The target was a WXG100 family type VII secretion target from Mycobacteriaceae: MPDKLSVDTDALTQSATKVTRHGDNLHASHTTASTRISGAEGGWAGASGEALANRVAKWNTRTTELVTNIGDHAQGMHTSATGFTTNEQQSGDELREIASQLPNST

The starting design was a minibinder of 89 residues: DYDEKLFSFLKSAFDGLSVVEKNQKDMVKDLKDFIDDVDDNDDLNDDAKDFLKSIYKDIIKEVKIYLKDVSDLMKDIKKLMKKVKKLIN

Predicted starting complex, target first:
Amino acid sequence: MPDKLSVDTDALTQSATKVTRHGDNLHASHTTASTRISGAEGGWAGASGEALANRVAKWNTRTTELVTNIGDHAQGMHTSATGFTTNEQQSGDELREIASQLPNST
Amino acid sequence: DYDEKLFSFLKSAFDGLSVVEKNQKDMVKDLKDFIDDVDDNDDLNDDAKDFLKSIYKDIIKEVKIYLKDVSDLMKDIKKLMKKVKKLIN
């Protein structure tokens, strides 16, 4: 049911939910792939094995960073959806503040 | 045979990374579709459109960087699979 602010929040909510689901899928697929890579570890030999281990370590770090960033974006979308459905007493100042909390604000 | 078992393990690892790659490519496609949907949504004011598109574009940029790391891993594992396959014969 729409409030005083006439914005279609269904699109915002659907997008935030899908972003959250993608973050969950990334975490799950990373866990599965990481387990399978560990199972093959005994075959990693020589300089090629060392380079591969370094790439795996970097991949693990980047996965943690990306999962965190996706979660932060999804939270910002949920907070913005709430802000769009409230009246002007919770105003554009709050929406501007929320936008400043996203990863692309420096 | 040890070499055949190792090939099987490497292939399993490669296939796992392929699922990661596909899932993230699907996310990029979904976000690009959402950008188009946002542009076409007459119920959103310009500030809301700009905000949503900024979020989607930032996520797409981050996922594309991540996909390069996944691609590099898959290439390294594929090279190892080729070396091991030569040893089987």
């Amino acid at each position: 049911m729409p409030d005083k602010l006439s914005v279609d929040t269904d699109a915002l909510t659907q997008s935030a939910t899908k972003v959250t689901r993608h973050g969950d899928n990334l975490h799950a697929s990373h866990t599965t792939a990481s387990t399978r890579i560990s199972g093959a570890e005994g075959g990693w030999a020589g300089a090629s094995g060392e380079a591969l281990a370094n790439r795996v370590a970097k991949w693990n770090t980047r996965t943690t960073e990306l999962v965190t960033n996706i979660g932060d974006h999804a939270q910002g979308m949920h907070t913005s959806a709430t802000g769009f459905t409230t009246n002007e007493q919770q105003s554009g100042d709050e929406l501007r503040e929320i936008a400043s909390q996203l990863p692309n604000s420096t | 045979d040890y070499d055949e078992k190792l090939f099987s393990f490497l292939k399993s690892a490669f296939d796992g990374l392929s699922v990661v790659e596909k899932n993230q490519k699907d996310m990029v496609k979904d976000l690009k579709d959402f950008i188009d949907d946002v542009d076409d949504n007459d119920d959103l004011n310009d500030d809301a459109k700009d905000f949503l598109k900024s979020i989607y574009k930032d996520i797409i940029k981050e996922v594309k960087i991540y996909l390069k790391d996944v691609s590099d891993l898959m290439k390294d594992i594929k090279k190892l699979m080729k070396k091991v396959k030569k040893l089987i014969n």

The site ran lengthwise along the target's helices, and the binder covered it with two helices joined by a loop. Nonpolar target residues, including Leu12, Val19, Leu26, Ile37, Val56, Trp59 and Met77, formed a strip bordered by polar and charged ones such as Ser15, His22, Arg55, Lys58 and Arg62.

All complexes described here were modelled, and the binding outcomes were predicted from them rather than measured. Each trial was made on the best design so far, called the baseline, and compared with it.

## Trial 1: Leu31

Leu31, in the binder's first helix, grazed target Val19 and was mutated to Pro. Predicted binding was much weaker, and the variant could not be placed reliably on the target. Proline lacks the amide hydrogen that a helix uses for backbone bonding, so it probably distorted the helix itself.

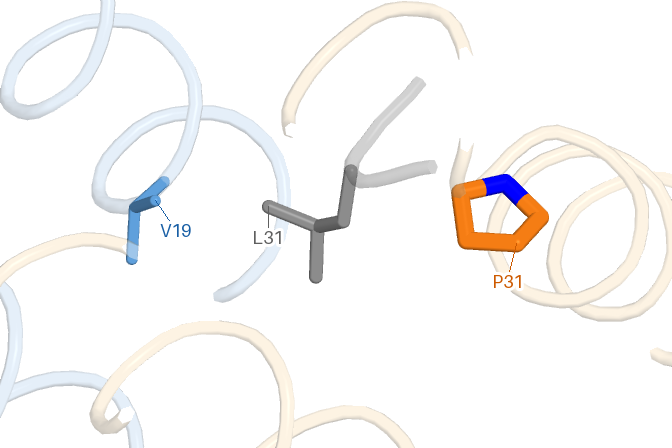
Leu31 to Pro near target Val19, overlaid on the baseline pose, with the old side chain gray, the new one orange and the target residue blue. Here and below, any dashes link polar atoms that lie close in one sampled model; the text follows the consensus of the predictions, so the two can differ.

## Trial 2: Ile55, Tyr56 and Asp72

The binder's second helix received Ile55 to Val, Tyr56 to Phe and Asp72 to Glu. Ile55 had rested on target His73 and Met77, Tyr56 had touched Met77 and hydrogen-bonded to target Ser15, and Asp72 had formed a salt bridge with target Arg55. Together the mutations greatly weakened predicted binding, leaving no dependable pose. Phenylalanine lacks the hydroxyl that reached Ser15, a plausible cost, although the other changes may have contributed.

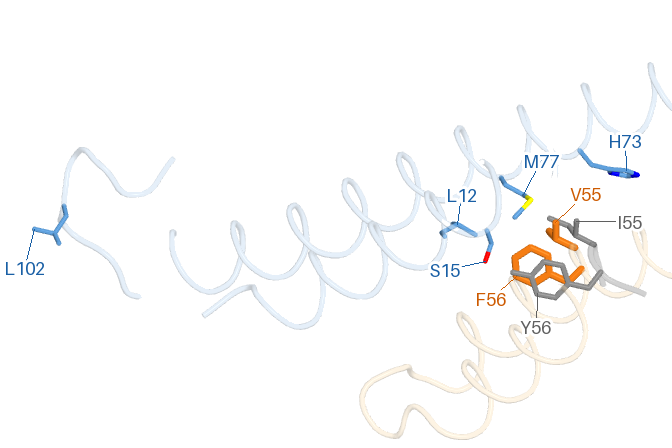
Ile55 to Val and Tyr56 to Phe, with target Leu12, Ser15, His73 and Met77.

## Trial 3: Leu73

Leu73 to Ala shortened a second-helix side chain that lay against target Val56 and Trp59. The result was far weaker predicted binding and an uncertain placement. A methyl group probably could not reach the nonpolar surface that leucine had covered.

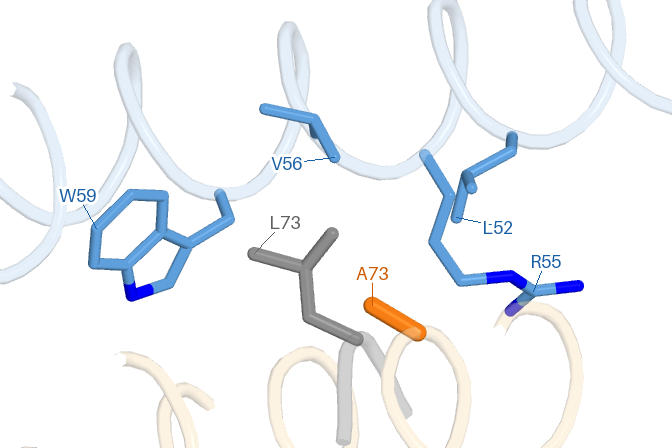
Leu73 to Ala, facing target Leu52, Arg55, Val56 and Trp59.

## Trial 4: Asp26

In the first helix, Asp26 to Leu replaced a charged residue that only brushed target His22. Predicted binding was weaker, and no new contacts could be assigned. So faint an original contact did not explain the loss, though the leucine may have been left exposed to water.

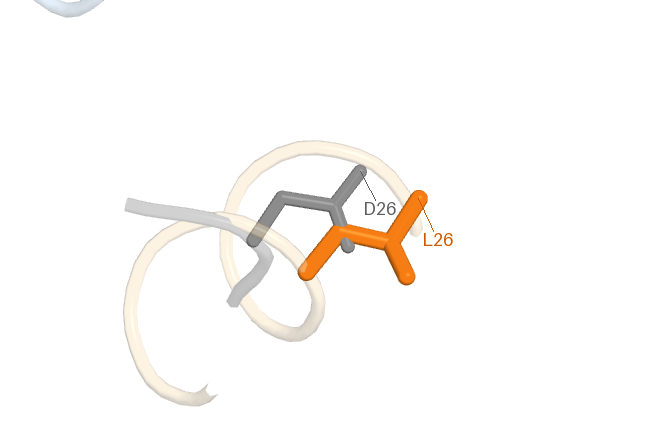
Asp26 to Leu, with no target residue near enough to be drawn.

## Trial 5: Asn41, Glu62 and Leu73

This trial combined Asn41 to Phe in the loop with Glu62 to Asp and Leu73 to Ala in the second helix. Asn41 had skimmed target Asp8, Glu62 had met target Asn69, and Leu73 had covered target Val56 and Trp59. Binding was predicted to be much weaker, with no trustworthy pose. Leu73 to Ala had caused a large loss alone and could have sufficed here.

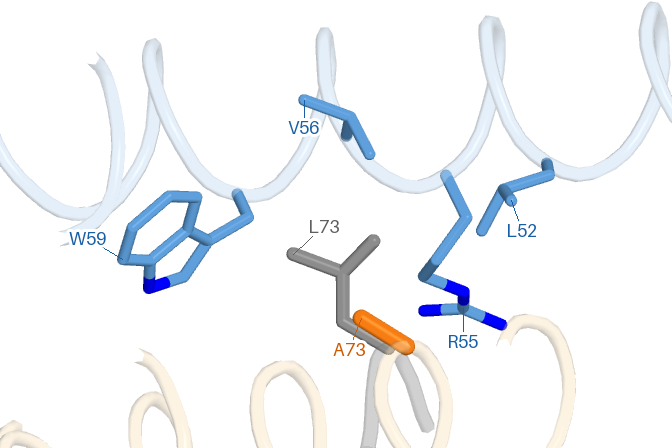
Leu73 to Ala in the combined variant, beside target Leu52, Arg55, Val56 and Trp59.

## Trial 6: Asp47

Asp47 to Lys reversed a charge near the start of the second helix, at a position without lasting target contact. Predicted binding weakened and the pose became uncertain. The contacts offered no explanation, but negative charge tends to stabilize a helix's amino-terminal end, and lysine may have removed that support.

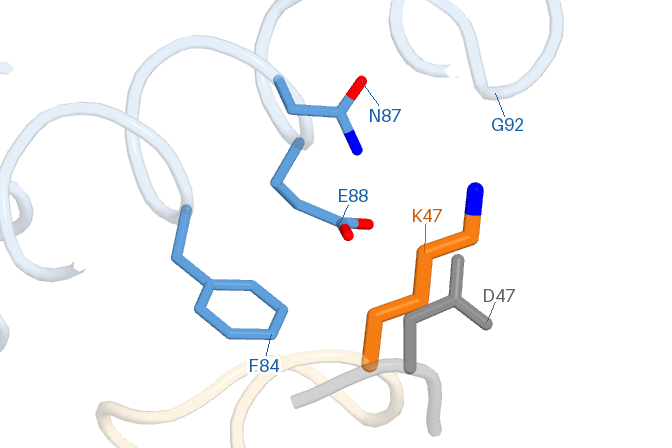
Asp47 to Lys, with target Phe84, Asn87, Glu88 and Gly92.

## Trial 7: Gln24, Asp72 and Leu73

Gln24 to Ala, in the first helix, accompanied Asp72 to Lys and Leu73 to Ala. Gln24 had leaned on target Leu26, Asp72 had paired with target Arg55, and Leu73 had contacted target Val56 and Trp59. The variant had far weaker predicted binding and no reliable placement. Lysine may have repelled Arg55, but its effect could not be separated from the already costly loss of Leu73.

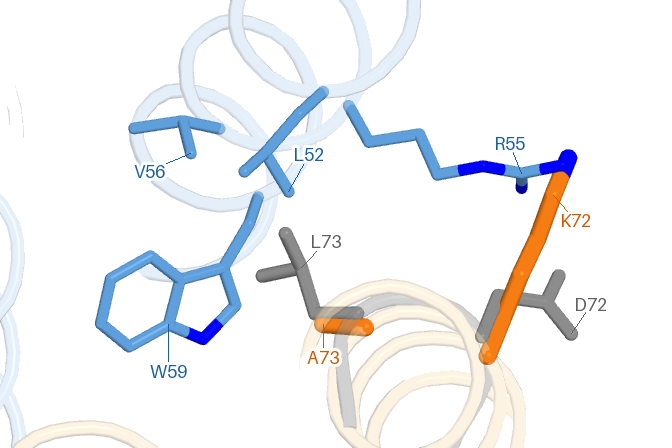
Leu73 to Ala and Asp72 to Lys, overlaid on the baseline pose, with target Leu52, Arg55, Val56 and Trp59.

## Trial 8: Leu6, Ile65 and Asp76

The mutations were Leu6 to Met in the first helix, and Ile65 to Val and Asp76 to Glu in the second. Leu6 had lain over target Gly43, Ile65 had grazed target Arg62, and Asp76 had packed against target Arg55 in a salt bridge. Predicted binding came out weaker, with the new contacts unresolved. Each mutation preserved chemical character, which suggested that length or shape mattered at one or more of these positions.

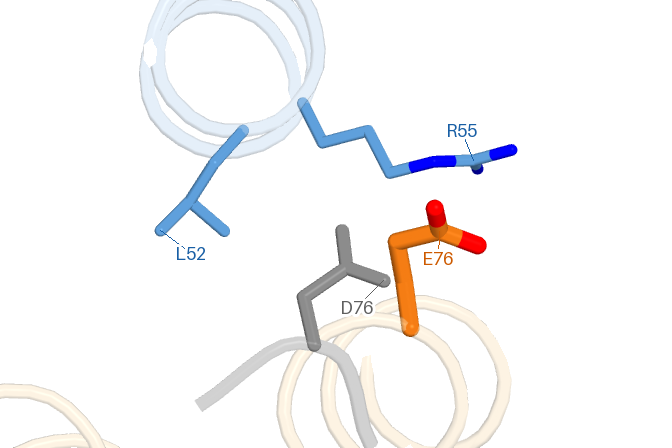
Asp76 to Glu beside target Leu52 and Arg55.

## Trial 9: Ala48

Ala48, early in the second helix, touched target Phe84 and was mutated to Gly. This made predicted binding much weaker and left the pose undefined. Glycine offers no side chain for packing and makes a helix more flexible, and either effect could have been responsible.

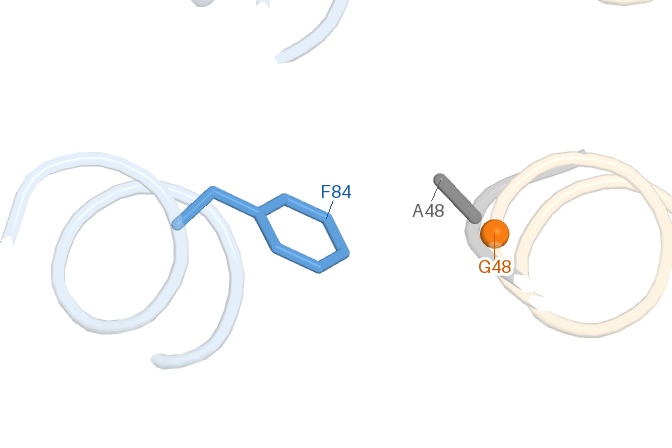
Ala48 to Gly, overlaid on the baseline pose near target Phe84.

## Trial 10: Asn45

Asn45 to Ser altered a loop residue that had no persistent contact with the target. Predicted binding was much stronger, and the variant replaced the starting design as the baseline.

Ser45 engaged target Asp8 through both backbone and side-chain hydrogen bonding. Elsewhere in the loop, Asp42 gained a backbone hydrogen bond to target Lys4, and Asp43 and Leu44 settled against target Val7. Binder Ala48 lost its contact with target Phe84. Serine's short hydroxyl-bearing side chain suits a nearby carboxylate, and it probably helped seat the whole loop.

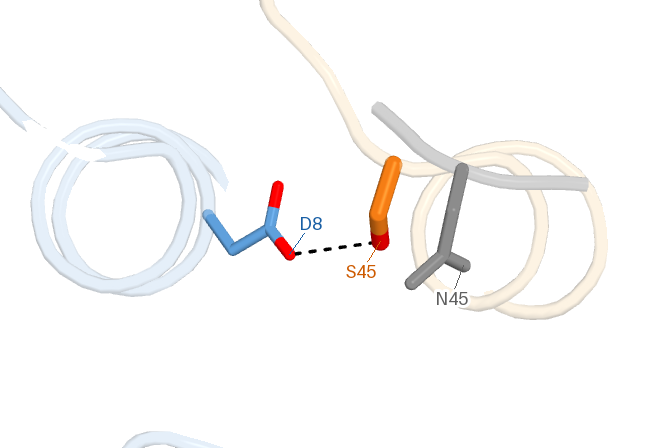
Asn45 to Ser beside target Asp8.

## Trial 11: Ser12, Ser45 and Asp72

Ser12 to Thr, in the first helix, was combined with Ser45 to Asn and Asp72 to Glu. Ser12 had made a backbone hydrogen bond to target Arg36, Ser45 had bonded to target Asp8, and Asp72 had paired with target Arg55. Predicted binding became far weaker, with no credible pose. Undoing the previous gain at position 45 was the simplest explanation, though the trial did not isolate it.

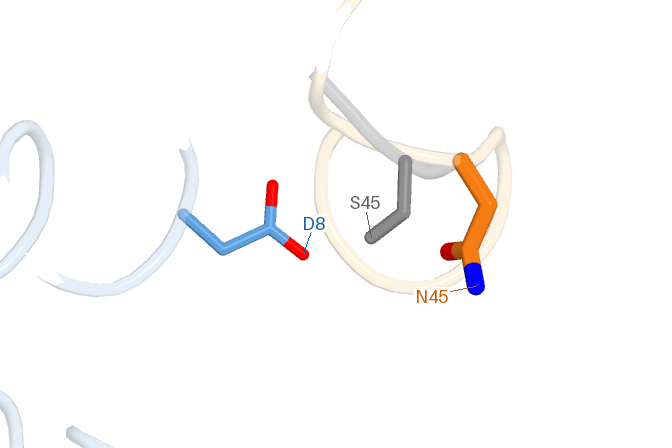
Ser45 to Asn, overlaid on the baseline pose beside target Asp8.

## Trial 12: Tyr56

Tyr56 to Asn replaced the second-helix residue that hydrogen-bonded to target Ser15 and packed against both Ser15 and Met77. Much weaker predicted binding followed, and the variant's position was uncertain. Asparagine is polar but short, whereas the phenylalanine of trial 2 had the ring without the hydroxyl. The position may have needed both reach and a polar tip.

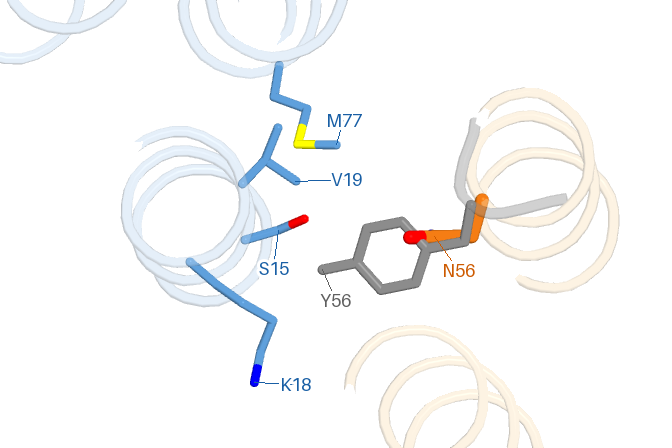
Tyr56 to Asn, overlaid on the baseline pose, with target Ser15, Lys18, Val19 and Met77.

## Trial 13: Gly16

Gly16, in the first helix, lightly touched target Ala33 and Arg36 and was mutated to Leu. Binding was predicted to be far weaker, and no clear pose emerged. Glycine lets helices approach closely, so the added bulk may have held binder and target apart.

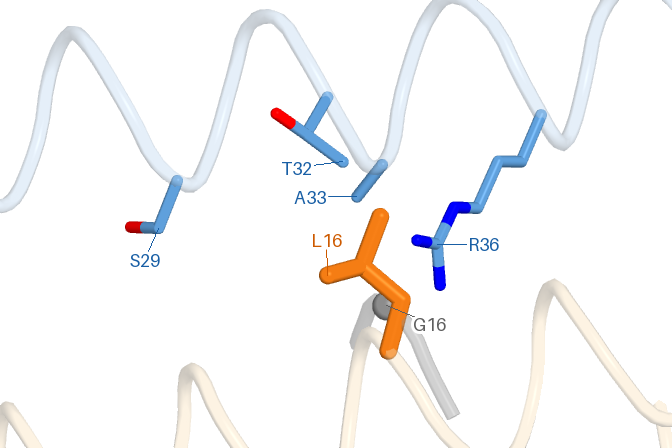
Gly16 to Leu, overlaid on the baseline pose, with target Ser29, Thr32, Ala33 and Arg36.

## Trial 14: Leu44

Leu44 to Lys changed a loop residue that rested on target Val7 and Asp8. Predicted binding weakened sharply, and the new contacts could not be established. Although lysine could in principle pair with Asp8, leucine's nonpolar fit against Val7 was apparently worth more.

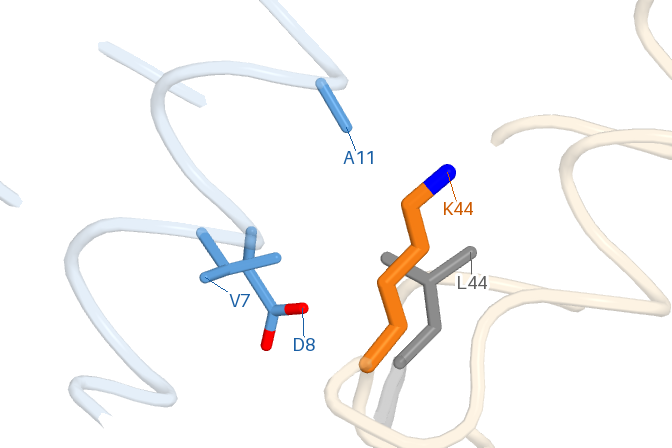
Leu44 to Lys, with target Val7, Asp8 and Ala11.

## Trial 15: Met27, Asp43 and Leu44

Met27 to Glu in the first helix joined Asp43 to Ala and Leu44 to Phe in the loop. Met27 had contacted target His22 and Ile70, both loop residues had touched target Val7, and Leu44 had also met target Asp8. The combination gave much weaker predicted binding.

Glu27 stayed against His22 and hydrogen-bonded to target Asn25 but lost Ile70. Nearby, binder Asp30 lost its packing and salt bridge with target Lys18 and its hydrogen bond to His22. Ala43 made only glancing contacts, while Phe44 lay on target Val7 and Ala11. A charge in methionine's partly nonpolar site may have disturbed that region, although the loop mutations could have shared the cost.

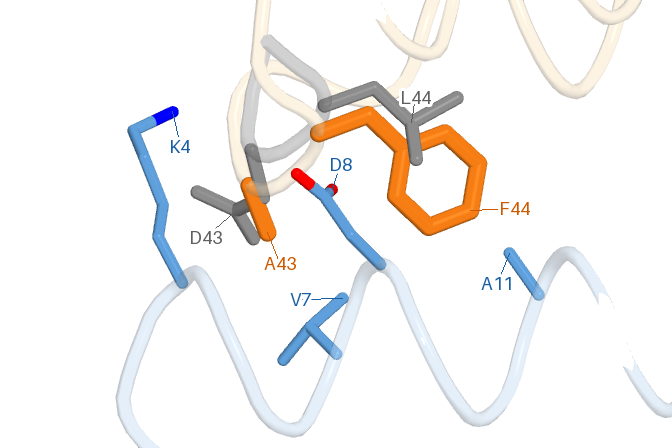
Leu44 to Phe and Asp43 to Ala, with target Lys4, Val7, Asp8 and Ala11.

## Trial 16: Asn23

Asn23 to Lys lengthened a first-helix side chain that brushed target Asn25 and Ser29. Predicted binding was far weaker, without a dependable pose. Those marginal contacts did not account for so large a loss; lysine's length or charge may have been hard to accommodate.

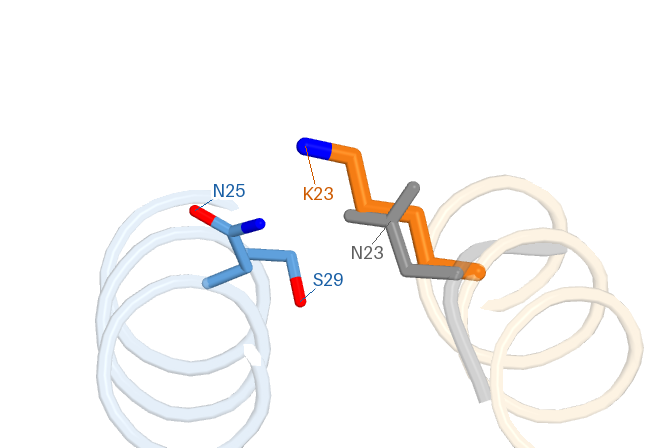
Asn23 to Lys near target Asn25 and Ser29.

## Trial 17: Phe9

Phe9, in the first helix, covered target Gly39 and Ala40 and was mutated to Lys. Predicted binding was stronger, and Lys9 joined Ser45 in the baseline. The lysine kept only the Ala40 contact, while binder Asp30 gained packing against target His22. No new salt bridge explained the gain. Lysine's hydrocarbon stem may have supplied enough packing while its charged tip suited the surrounding water.

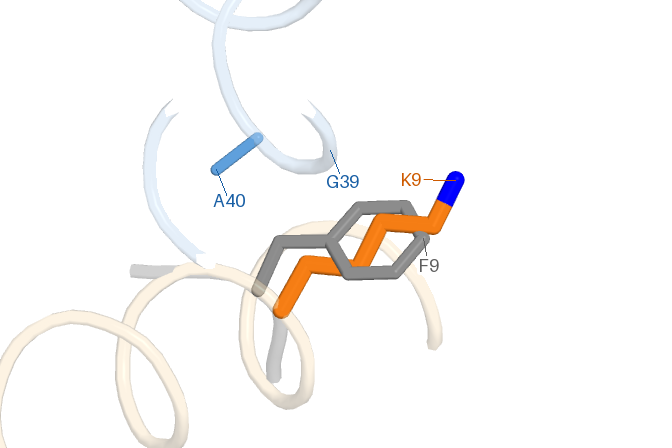
Phe9 to Lys beside target Gly39 and Ala40.

## Trial 18: Ala48, Ile59 and Val63

The second helix received Ala48 to Thr, Ile59 to Leu and Val63 to Ser. In the baseline, Ala48 touched target Asp8, Ile59 met target Val19 and His73, and Val63 rested on target Leu66. Together they strengthened predicted binding, and all were carried forward.

Thr48 hydrogen-bonded to Asp8 and packed against it and target Leu12. Leu59 kept His73 and exchanged Val19 for target Ile70, while Ser63 only grazed Leu66. Binder Phe51 gained contact with target Gly76 and binder Asp58 a hydrogen bond to target Asn69, although Tyr56 lost its packing on target Ser15. Added bonding to Asp8 and repacking along the helix may both have helped, but no single mutation could be credited.

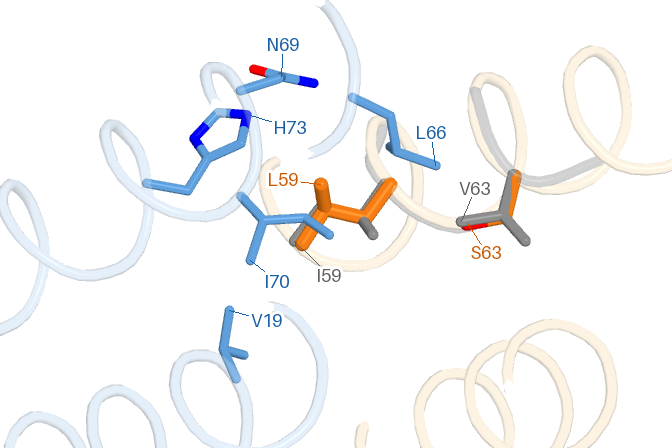
Ile59 to Leu and Val63 to Ser, with target Val19, Leu66, Asn69, Ile70 and His73.

## What the predictions favored

The best design came from trial 18 and carried Lys9, Ser45, Thr48, Leu59 and Ser63. Its interface was modelled with confidence, and its predicted binding was much stronger than that of the start.

Its sequence was: DYDEKLFSKLKSAFDGLSVVEKNQKDMVKDLKDFIDDVDDNDDLSDDTKDFLKSIYKDLIKESKIYLKDVSDLMKDIKKLMKKVKKLIN

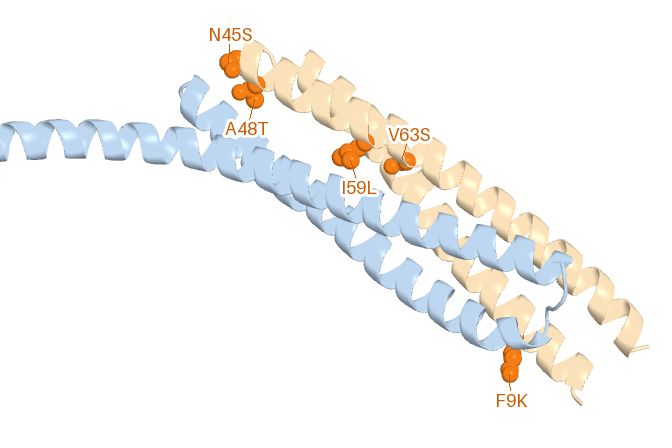
The whole final complex, with the target pale blue, the binder pale orange and the side chains that differ from the start as orange spheres.

The predictions favored nonpolar side chains along the target's nonpolar strip. Single mutations supported binder Leu73 against target Val56 and Trp59, Leu44 against target Val7, and Tyr56, whose ring carried a hydroxyl to target Ser15. In the loop, they favored a small hydrogen-bonding residue, Ser45, facing target Asp8. Binder Thr48 bonded to the same partner, though it was tested only in combination.

In the final model, binder Tyr66 also packed and hydrogen-bonded around target Trp59 and Thr63, and binder Asp69, Asp72 and Asp76 matched the target's basic patch of Arg55, Lys58 and Arg62. None of these binder residues was mutated alone.

The binder changes to avoid were proline at 31, glycine at 48, shortened side chains at 56 or 73, leucine at 16 or 26, and lysine at 23, 44 or 47. Lysine was favored at 9, so the value of a charge depended on its surroundings, and a position with little target contact was not necessarily free to change.